The target is catenin alpha-2-like, from Xenia sp. Carnegie-2017.

Target sequence: MDPAAFLERRTQLRIEEQTERILSGARRLSDLPTTRPTTKERLLEECVKVHTALQELVSIYIHYAETKQTPTPNDELNESIDRMADKTQDLRRQMRVAVADHISDTFRHSVPLMLLVDAAKDGNQRGVEECAIVFSEGAAKLEEVANLACSVSNNAEGVKLFRVITKKIHNLCPQVINAARALAARPRSRTAGANIDTFKATWESQVHLLVEAV

Starting minibinder sequence: SRRRQARRLLRRAEELVRRMERGDADEIEILELLLLLWILYEVFGDGPFGDEIERLFRKVERYFRREERR

Modelled complex:
């Protein structure tokens, strides 16, 4: 295989792989149970437009390669590249809307944490376990959304900050739950009460930093 | 003109390569760069900017080799 044909094929494969990485992220974001229905619809529409633009681009390239004809200047190939670029930008904008909505909803709605802490202070061990499931699900969603935000961010320092905060939130989730369990077992313990208050405050601080980093 | 068009696309590709090298390019911008390099190579590779196009390809190849090692 001559070097030019090899380079050309490698670039096509990278374009296809990069496009699928982006579409996969958008589909995962659209499939989250808490994604707003209109946001899900728009994300899936934009994914179809990107996929269609890629199929058209590949078609035009295959025709060029089979005929060995140079496209007329600025015509089919250039227009298909521009269309692909436009559709990927449209998808990026829609993904950023969805990410902002998820992060904002998590910040505005600290109800799962509040319910977990209240159940612990009441000594309600069954309630703590029920609330821990909901809290863990919220934490996992927040982590997933933060990781998806990294895939569409054009700010390397922001990406580093997101990764640090996401790791801290991941580690904090079980610590908050264990502190709640300890308090629920001994509701009048001043030490257990102070401990969950500390973990609650730390969690809230990290979520706040994540929202500011968006 | 064909030369003016090539220069415009090349300037866009150079800007994206600079962003890529700074770590400021996201996955969509990397895709846009790959698309631009593809058309630059196929349509304009025999023109007056061939050496510059090859240089950008080498920078992009270096980037992907680094990413594969992670």

All structures and binding effects described here are computed predictions, not experimental measurements.

What happens when W38→L is made in the binder's second helix? The substitution is predicted to be very harmful. W38 lies against the target's T11, I15, L57 and Y61, whereas with leucine the model cannot place the binder reliably. A smaller, branched side chain probably cannot cover this largely hydrophobic patch as a flat ring does. The starting design is kept.

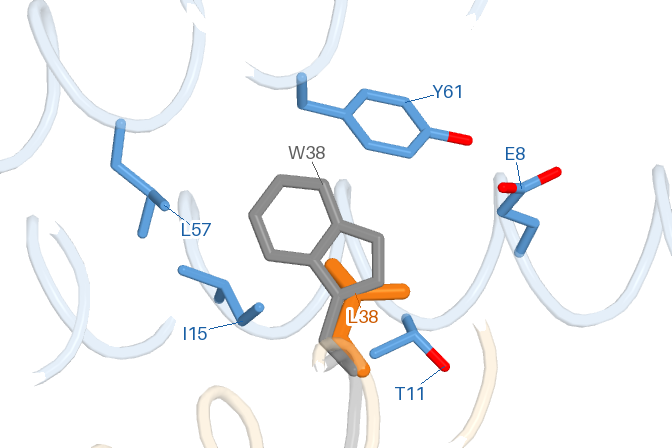
W38→L laid onto the earlier pose near the target's T11, I15, L57 and Y61, with the old side chain gray, the new one orange and target residues blue. In every panel, a dashed line is a polar contact in that particular model; some don't hold up in repeat predictions, and the text doesn't count them.

How does the binder fare with D24→M, E27→Y, V43→F and F64→L together? Predicted affinity is much lower, and no dependable pose emerges. Among the replaced residues, E27 forms a salt bridge with the target's R21 and F64 rests on its R14, while D24 and V43 only graze the surface. Losing the salt bridge may matter, but the blame cannot be divided. All four substitutions are dropped.

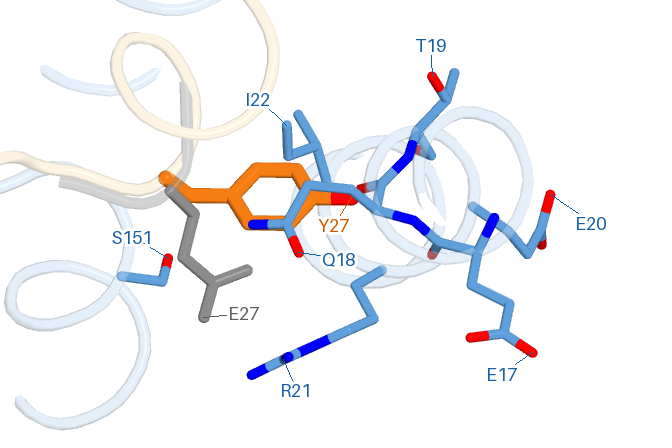
E27→Y laid onto the earlier pose, near the target's Q18, R21, I22 and S151.

What does L31→A do in the binder's second helix? It gives a far poorer predicted binder. L31 nestles against I15, Q18, T19 and I22 along a target helix, and the alanine design has no trustworthy docking position. A lone methyl group presumably leaves a gap in the hydrophobic middle of the interface. Leucine stays.

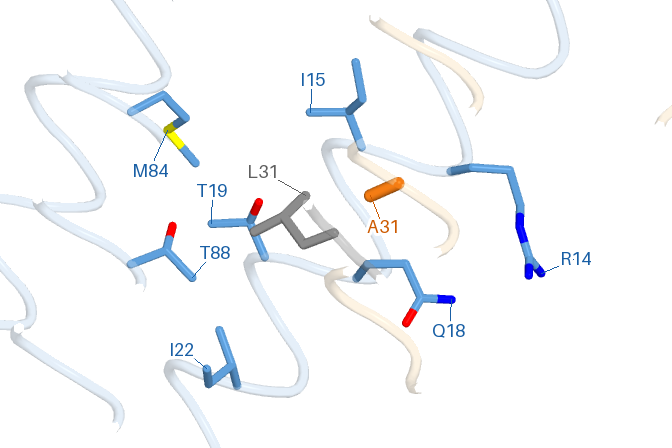
L31→A beside the target's I15, Q18, T19 and I22.

What is the effect of E42→H, further along that binder helix? It is predicted to boost binding. E42 sits close to the target's E8, pairing like charges. Histidine instead hydrogen-bonds to E8, keeps the contact with the target's Y61 and reaches its Y64. Exchanging repulsion for a hydrogen bond is the likely benefit. This becomes the best design so far, and H42 is carried forward.

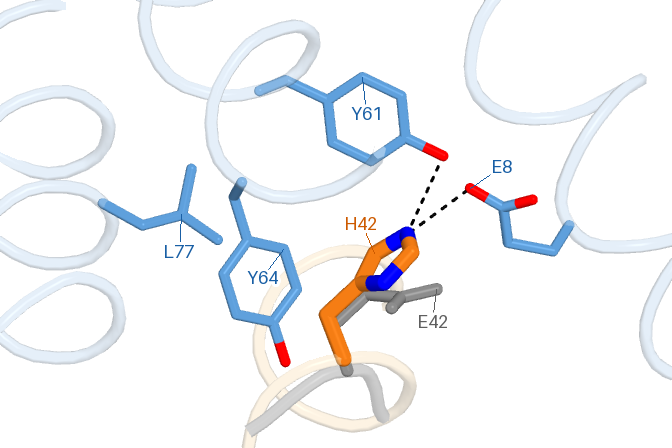
E42→H among the target's E8, Y61, Y64 and L77.

How do D26→S, in a binder loop, and I28→F, early in the second helix, perform as a pair? Predicted affinity is higher. Serine gives up aspartate's salt bridge with the target's R92, but keeps a hydrogen bond to the backbone of S153 and settles against S151. F28 retains isoleucine's contacts with the target's I22, T88, R92 and V152 and adds L91 and M95. Either a better loop fit or broader hydrophobic coverage could be responsible. Both substitutions enter the best design so far.

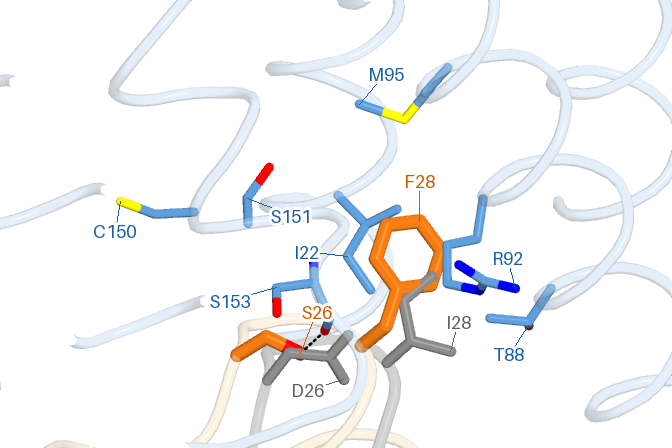
I28→F and D26→S near the target's I22, T88, R92, M95, S151 and S153.

What follows from I30→V and R58→F, in the binder's second and third helices? The pair is predicted to be harmless, though no help. Valine touches the target's Q18 just as isoleucine does, while F58 only skims the L7 that arginine leans on. Neither position seems to demand its original side chain, and the substitutions are not adopted.

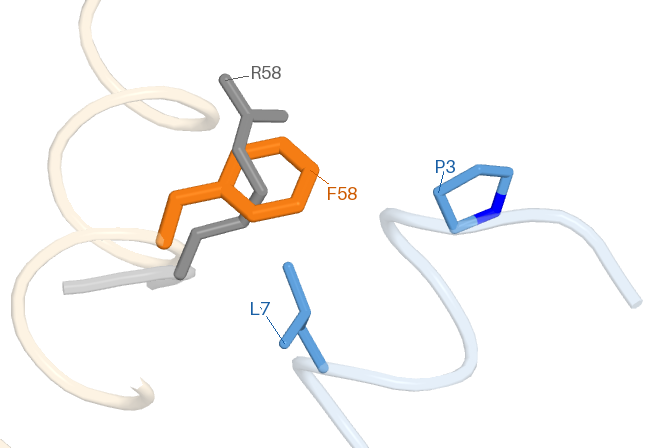
R58→F near the target's P3 and L7.

And what about R58→A alone in the binder? Predicted affinity is essentially unchanged. Alanine loses most of the contact with the target's L7. Since removing nearly the whole side chain costs so little, that contact is probably peripheral. The best design so far keeps R58.

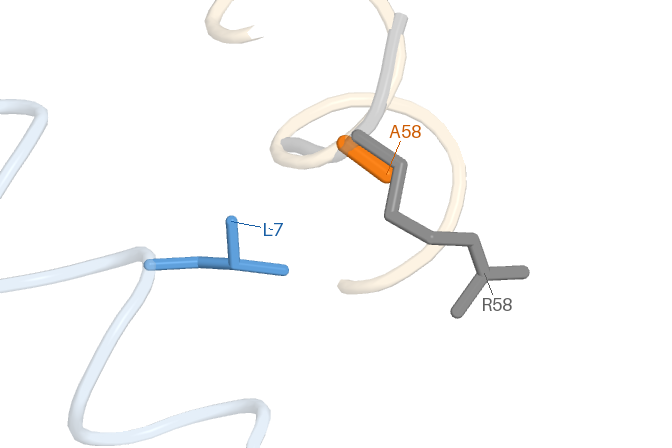
R58→A next to the target's L7.

How does the binder's loop respond to S26→T? The design is about as likely to bind, by the model. Threonine lacks serine's hydrogen bond to the target's S153 backbone and merely brushes C150, S153 and V159. That bond therefore looks dispensable, at least when the side chain remains small and uncharged. Serine is retained.

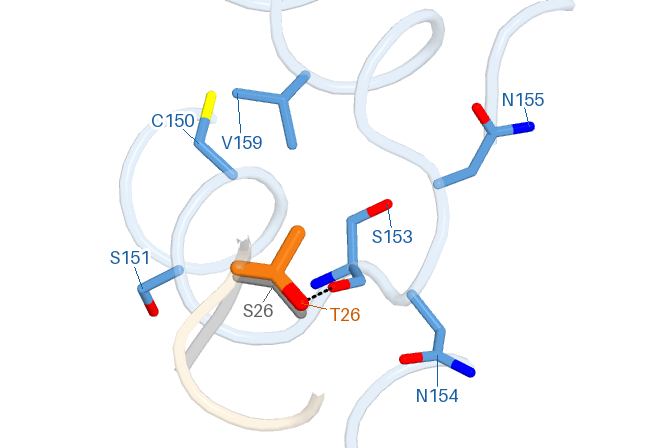
S26→T by the target's C150, S151, S153 and V159.

What comes of combining F28→I, W38→F, I39→R and F64→Y in the binder? The result is a better predicted binder. R39 still touches the target's I81, as isoleucine does, and adds a hydrogen bond to N78 and a salt bridge with D82. The binder's Y64 stays against the target's R14, and its hydroxyl can now hydrogen-bond to Q18. F38 loses the target's E8 and L57 but keeps a ring against Q12, I15, Y61 and I81. The restored I28 gives up L91 and M95 and makes a backbone hydrogen bond with the target's S151.

The added polar bonds are a plausible source of the gain, although no substitution is tested alone. All four are carried forward in the best design so far.

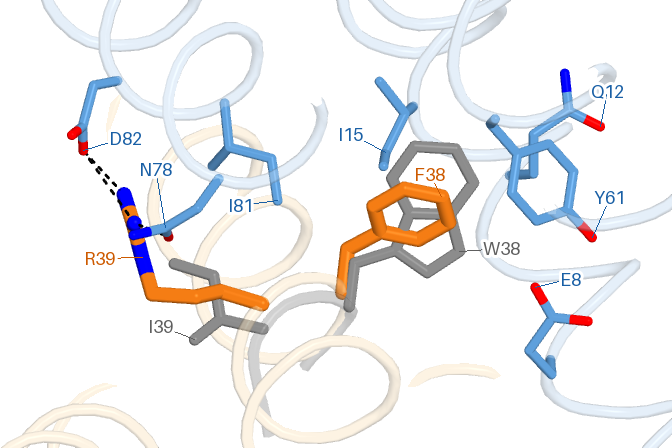
W38→F and I39→R near the target's Q12, I15, Y61, N78, I81 and D82.

What do R19→S, in the binder's first helix, and G23→F, in the following loop, bring? Predicted affinity stays about level. Serine surrenders most of arginine's contact with the target's N155 and A156. Position 23 hydrogen-bonds to the target's R163 through its backbone, which phenylalanine does as well as glycine. This edge of the interface appears tolerant, and neither substitution is kept.

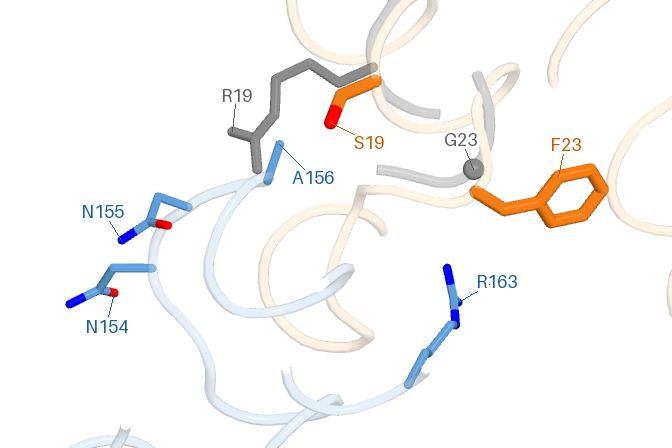
G23→F and R19→S near the target's N155, A156 and R163.

How does a binder carrying R2→M, Y41→L, V43→Y and R58→M compare? The set is predicted to be harmless, without improving binding. M2 preserves the contact with the target's P73, and L41 touches L7 as well as E8. Y43 forms hydrogen bonds with the target's D75 and the backbone of N78, while M58 loses hold of L7. The new bonds may be too exposed to water to count for much, or be offset by losses elsewhere. The best design so far is unchanged.

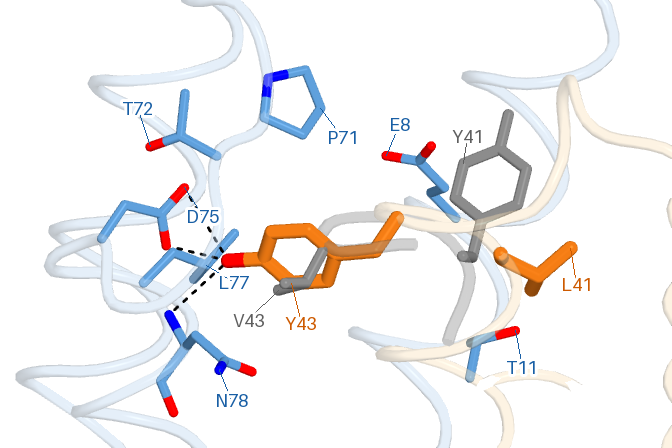
V43→Y and Y41→L near the target's E8, P71, D75 and N78.

What is the outcome of S26→E in the binder's loop? It is predicted to diminish binding. Yet glutamate forms a salt bridge with the target's R92 and hydrogen-bonds to the backbone of both S153 and N154, so its own contacts do not explain the result. Nearby, the binder's R19 loses the target's N155 and A156, and D24 no longer rests against K160, suggesting that the longer side chain shifts the loop. S26 stays.

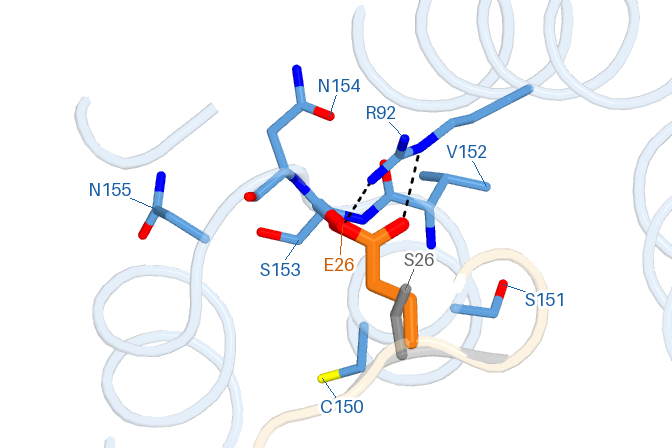
S26→E near the target's R92, S151, V152, S153 and N154.

What if the binder takes R19→A together with S26→R? This design is less likely to bind, by the model. A19 has no lasting contact with the target. R26 hydrogen-bonds to the backbone of the target's C150 but brings its positive charge close to R163, and the binder's G23 loses its bond to that arginine. Given the earlier tolerance of S19, bulk and repulsion at position 26 are the likelier cause, though this is not isolated. Both substitutions are discarded.

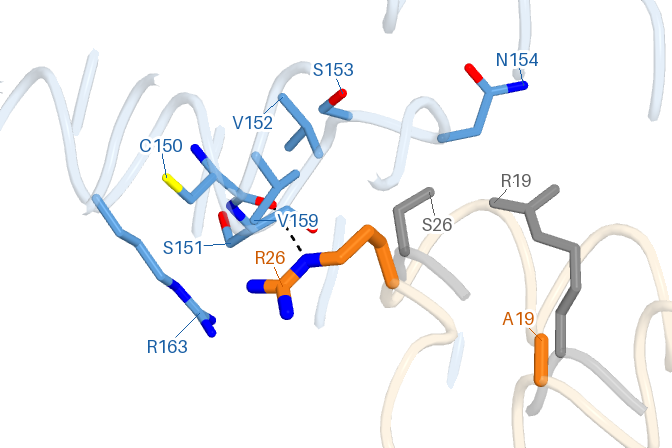
S26→R and R19→A near the target's C150, S151, S153 and R163.

Where does F38→H leave the binder? Predicted affinity is much the same. Histidine keeps phenylalanine's contacts with the target's Q12, I15, Y61 and I81 and adds hydrogen bonds to E8 and Q12. With tryptophan, phenylalanine and histidine all accepted, and leucine poorly suited in the starting design, a flat ring seems to be what matters. F38 remains.

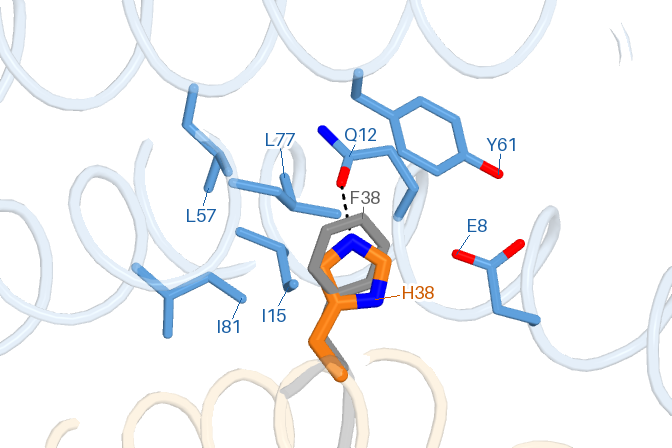
F38→H among the target's E8, Q12, I15, Y61 and I81.

What do R19→L, E27→F, L34→V and D46→H do to the binder jointly? They are predicted to be harmful. F27 keeps its backbone hydrogen bonds but loses glutamate's salt bridge with the target's R21 and its side-chain bond to Q18. The shorter V34 no longer reaches Q18, L19 loses the target's N155, and position 46 has no stable contact either way. Both designs with an aromatic residue at 27 fare worse, which points to the glutamate without proving its role. None of these substitutions is kept.

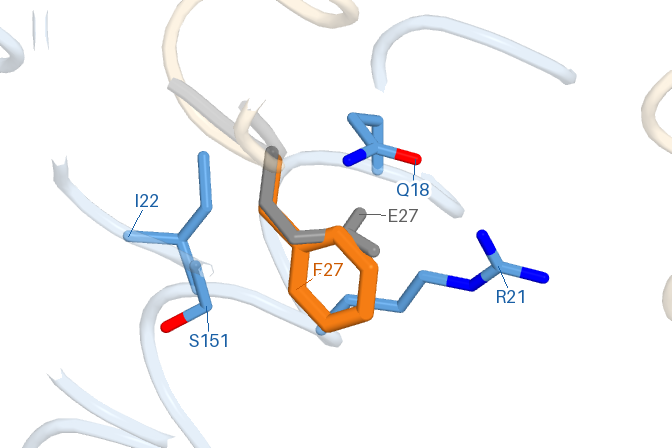
E27→F near the target's Q18, R21, I22 and S151.

What is the result of D24→P, A25→F, E29→K and V43→L in the binder? It is neither a better nor a poorer predicted binder. Proline gives up aspartate's salt bridge with the target's K160 but lies against V159, K160 and R163. F25 hardly meets the target, K29 keeps the contact with N154, and L43 trades P73 for P71 and T72. These rim positions apparently accept varied chemistry. The best design so far stands.

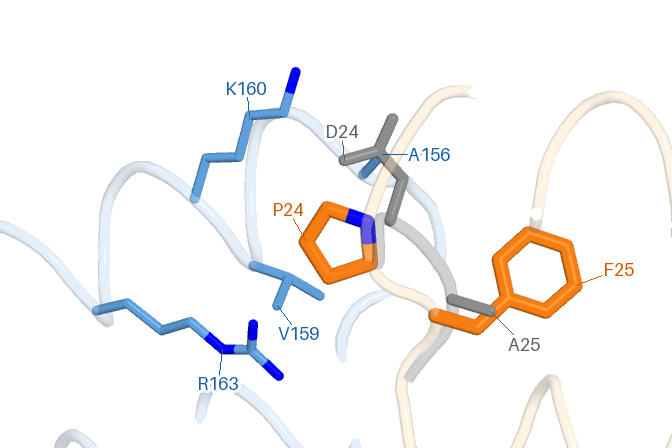
D24→P and A25→F near the target's A156, V159, K160 and R163.

The best design overall differs from the start by D26→S, W38→F, I39→R, E42→H and F64→Y. It is a far better predicted binder, with a confidently modelled interface.

Final sequence: SRRRQARRLLRRAEELVRRMERGDASEIEILELLLLLFRLYHVFGDGPFGDEIERLFRKVERYYRREERR

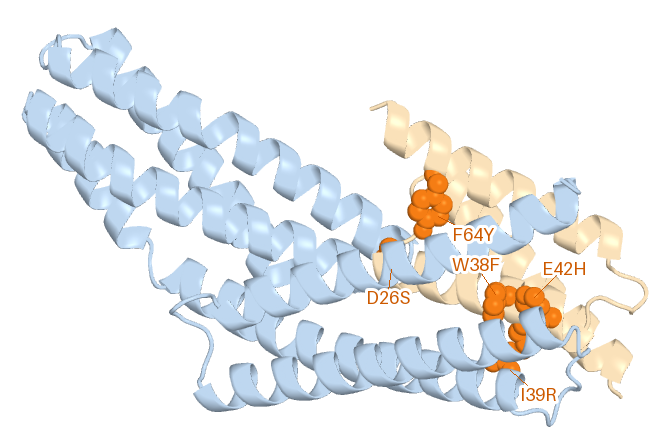
The final complex, with the target pale blue, the binder pale orange and side chains that differ from the start as orange spheres.

What does this target want from a binder? The predictions favor a helix that lays hydrophobic side chains at 28, 31, 34 and 35 across the target's I15, I22, M84 and T88. The clearest needs are a substantial side chain such as leucine at binder position 31 and a ring at 38, against the target's I15 and Y61. Position 28 accepts isoleucine or phenylalanine.

Around this core, the model favors complementary polar groups, with the strongest evidence for histidine at binder position 42, facing the target's E8. The binder's E27 pairs with the target's R21, R39 with D82, and Y64 with Q18, though these are only tested in combination. Binder position 26 seems to suit a small, uncharged residue, while substitutions at 24, 25, 29, 30, 41 and 58 appear in designs with little change in predicted binding.

The predictions argue against shrinking the binder's L31, removing the ring at 38, replacing E27 with an aromatic residue, placing an acid beside the target's E8, or putting a long, charged side chain at 26.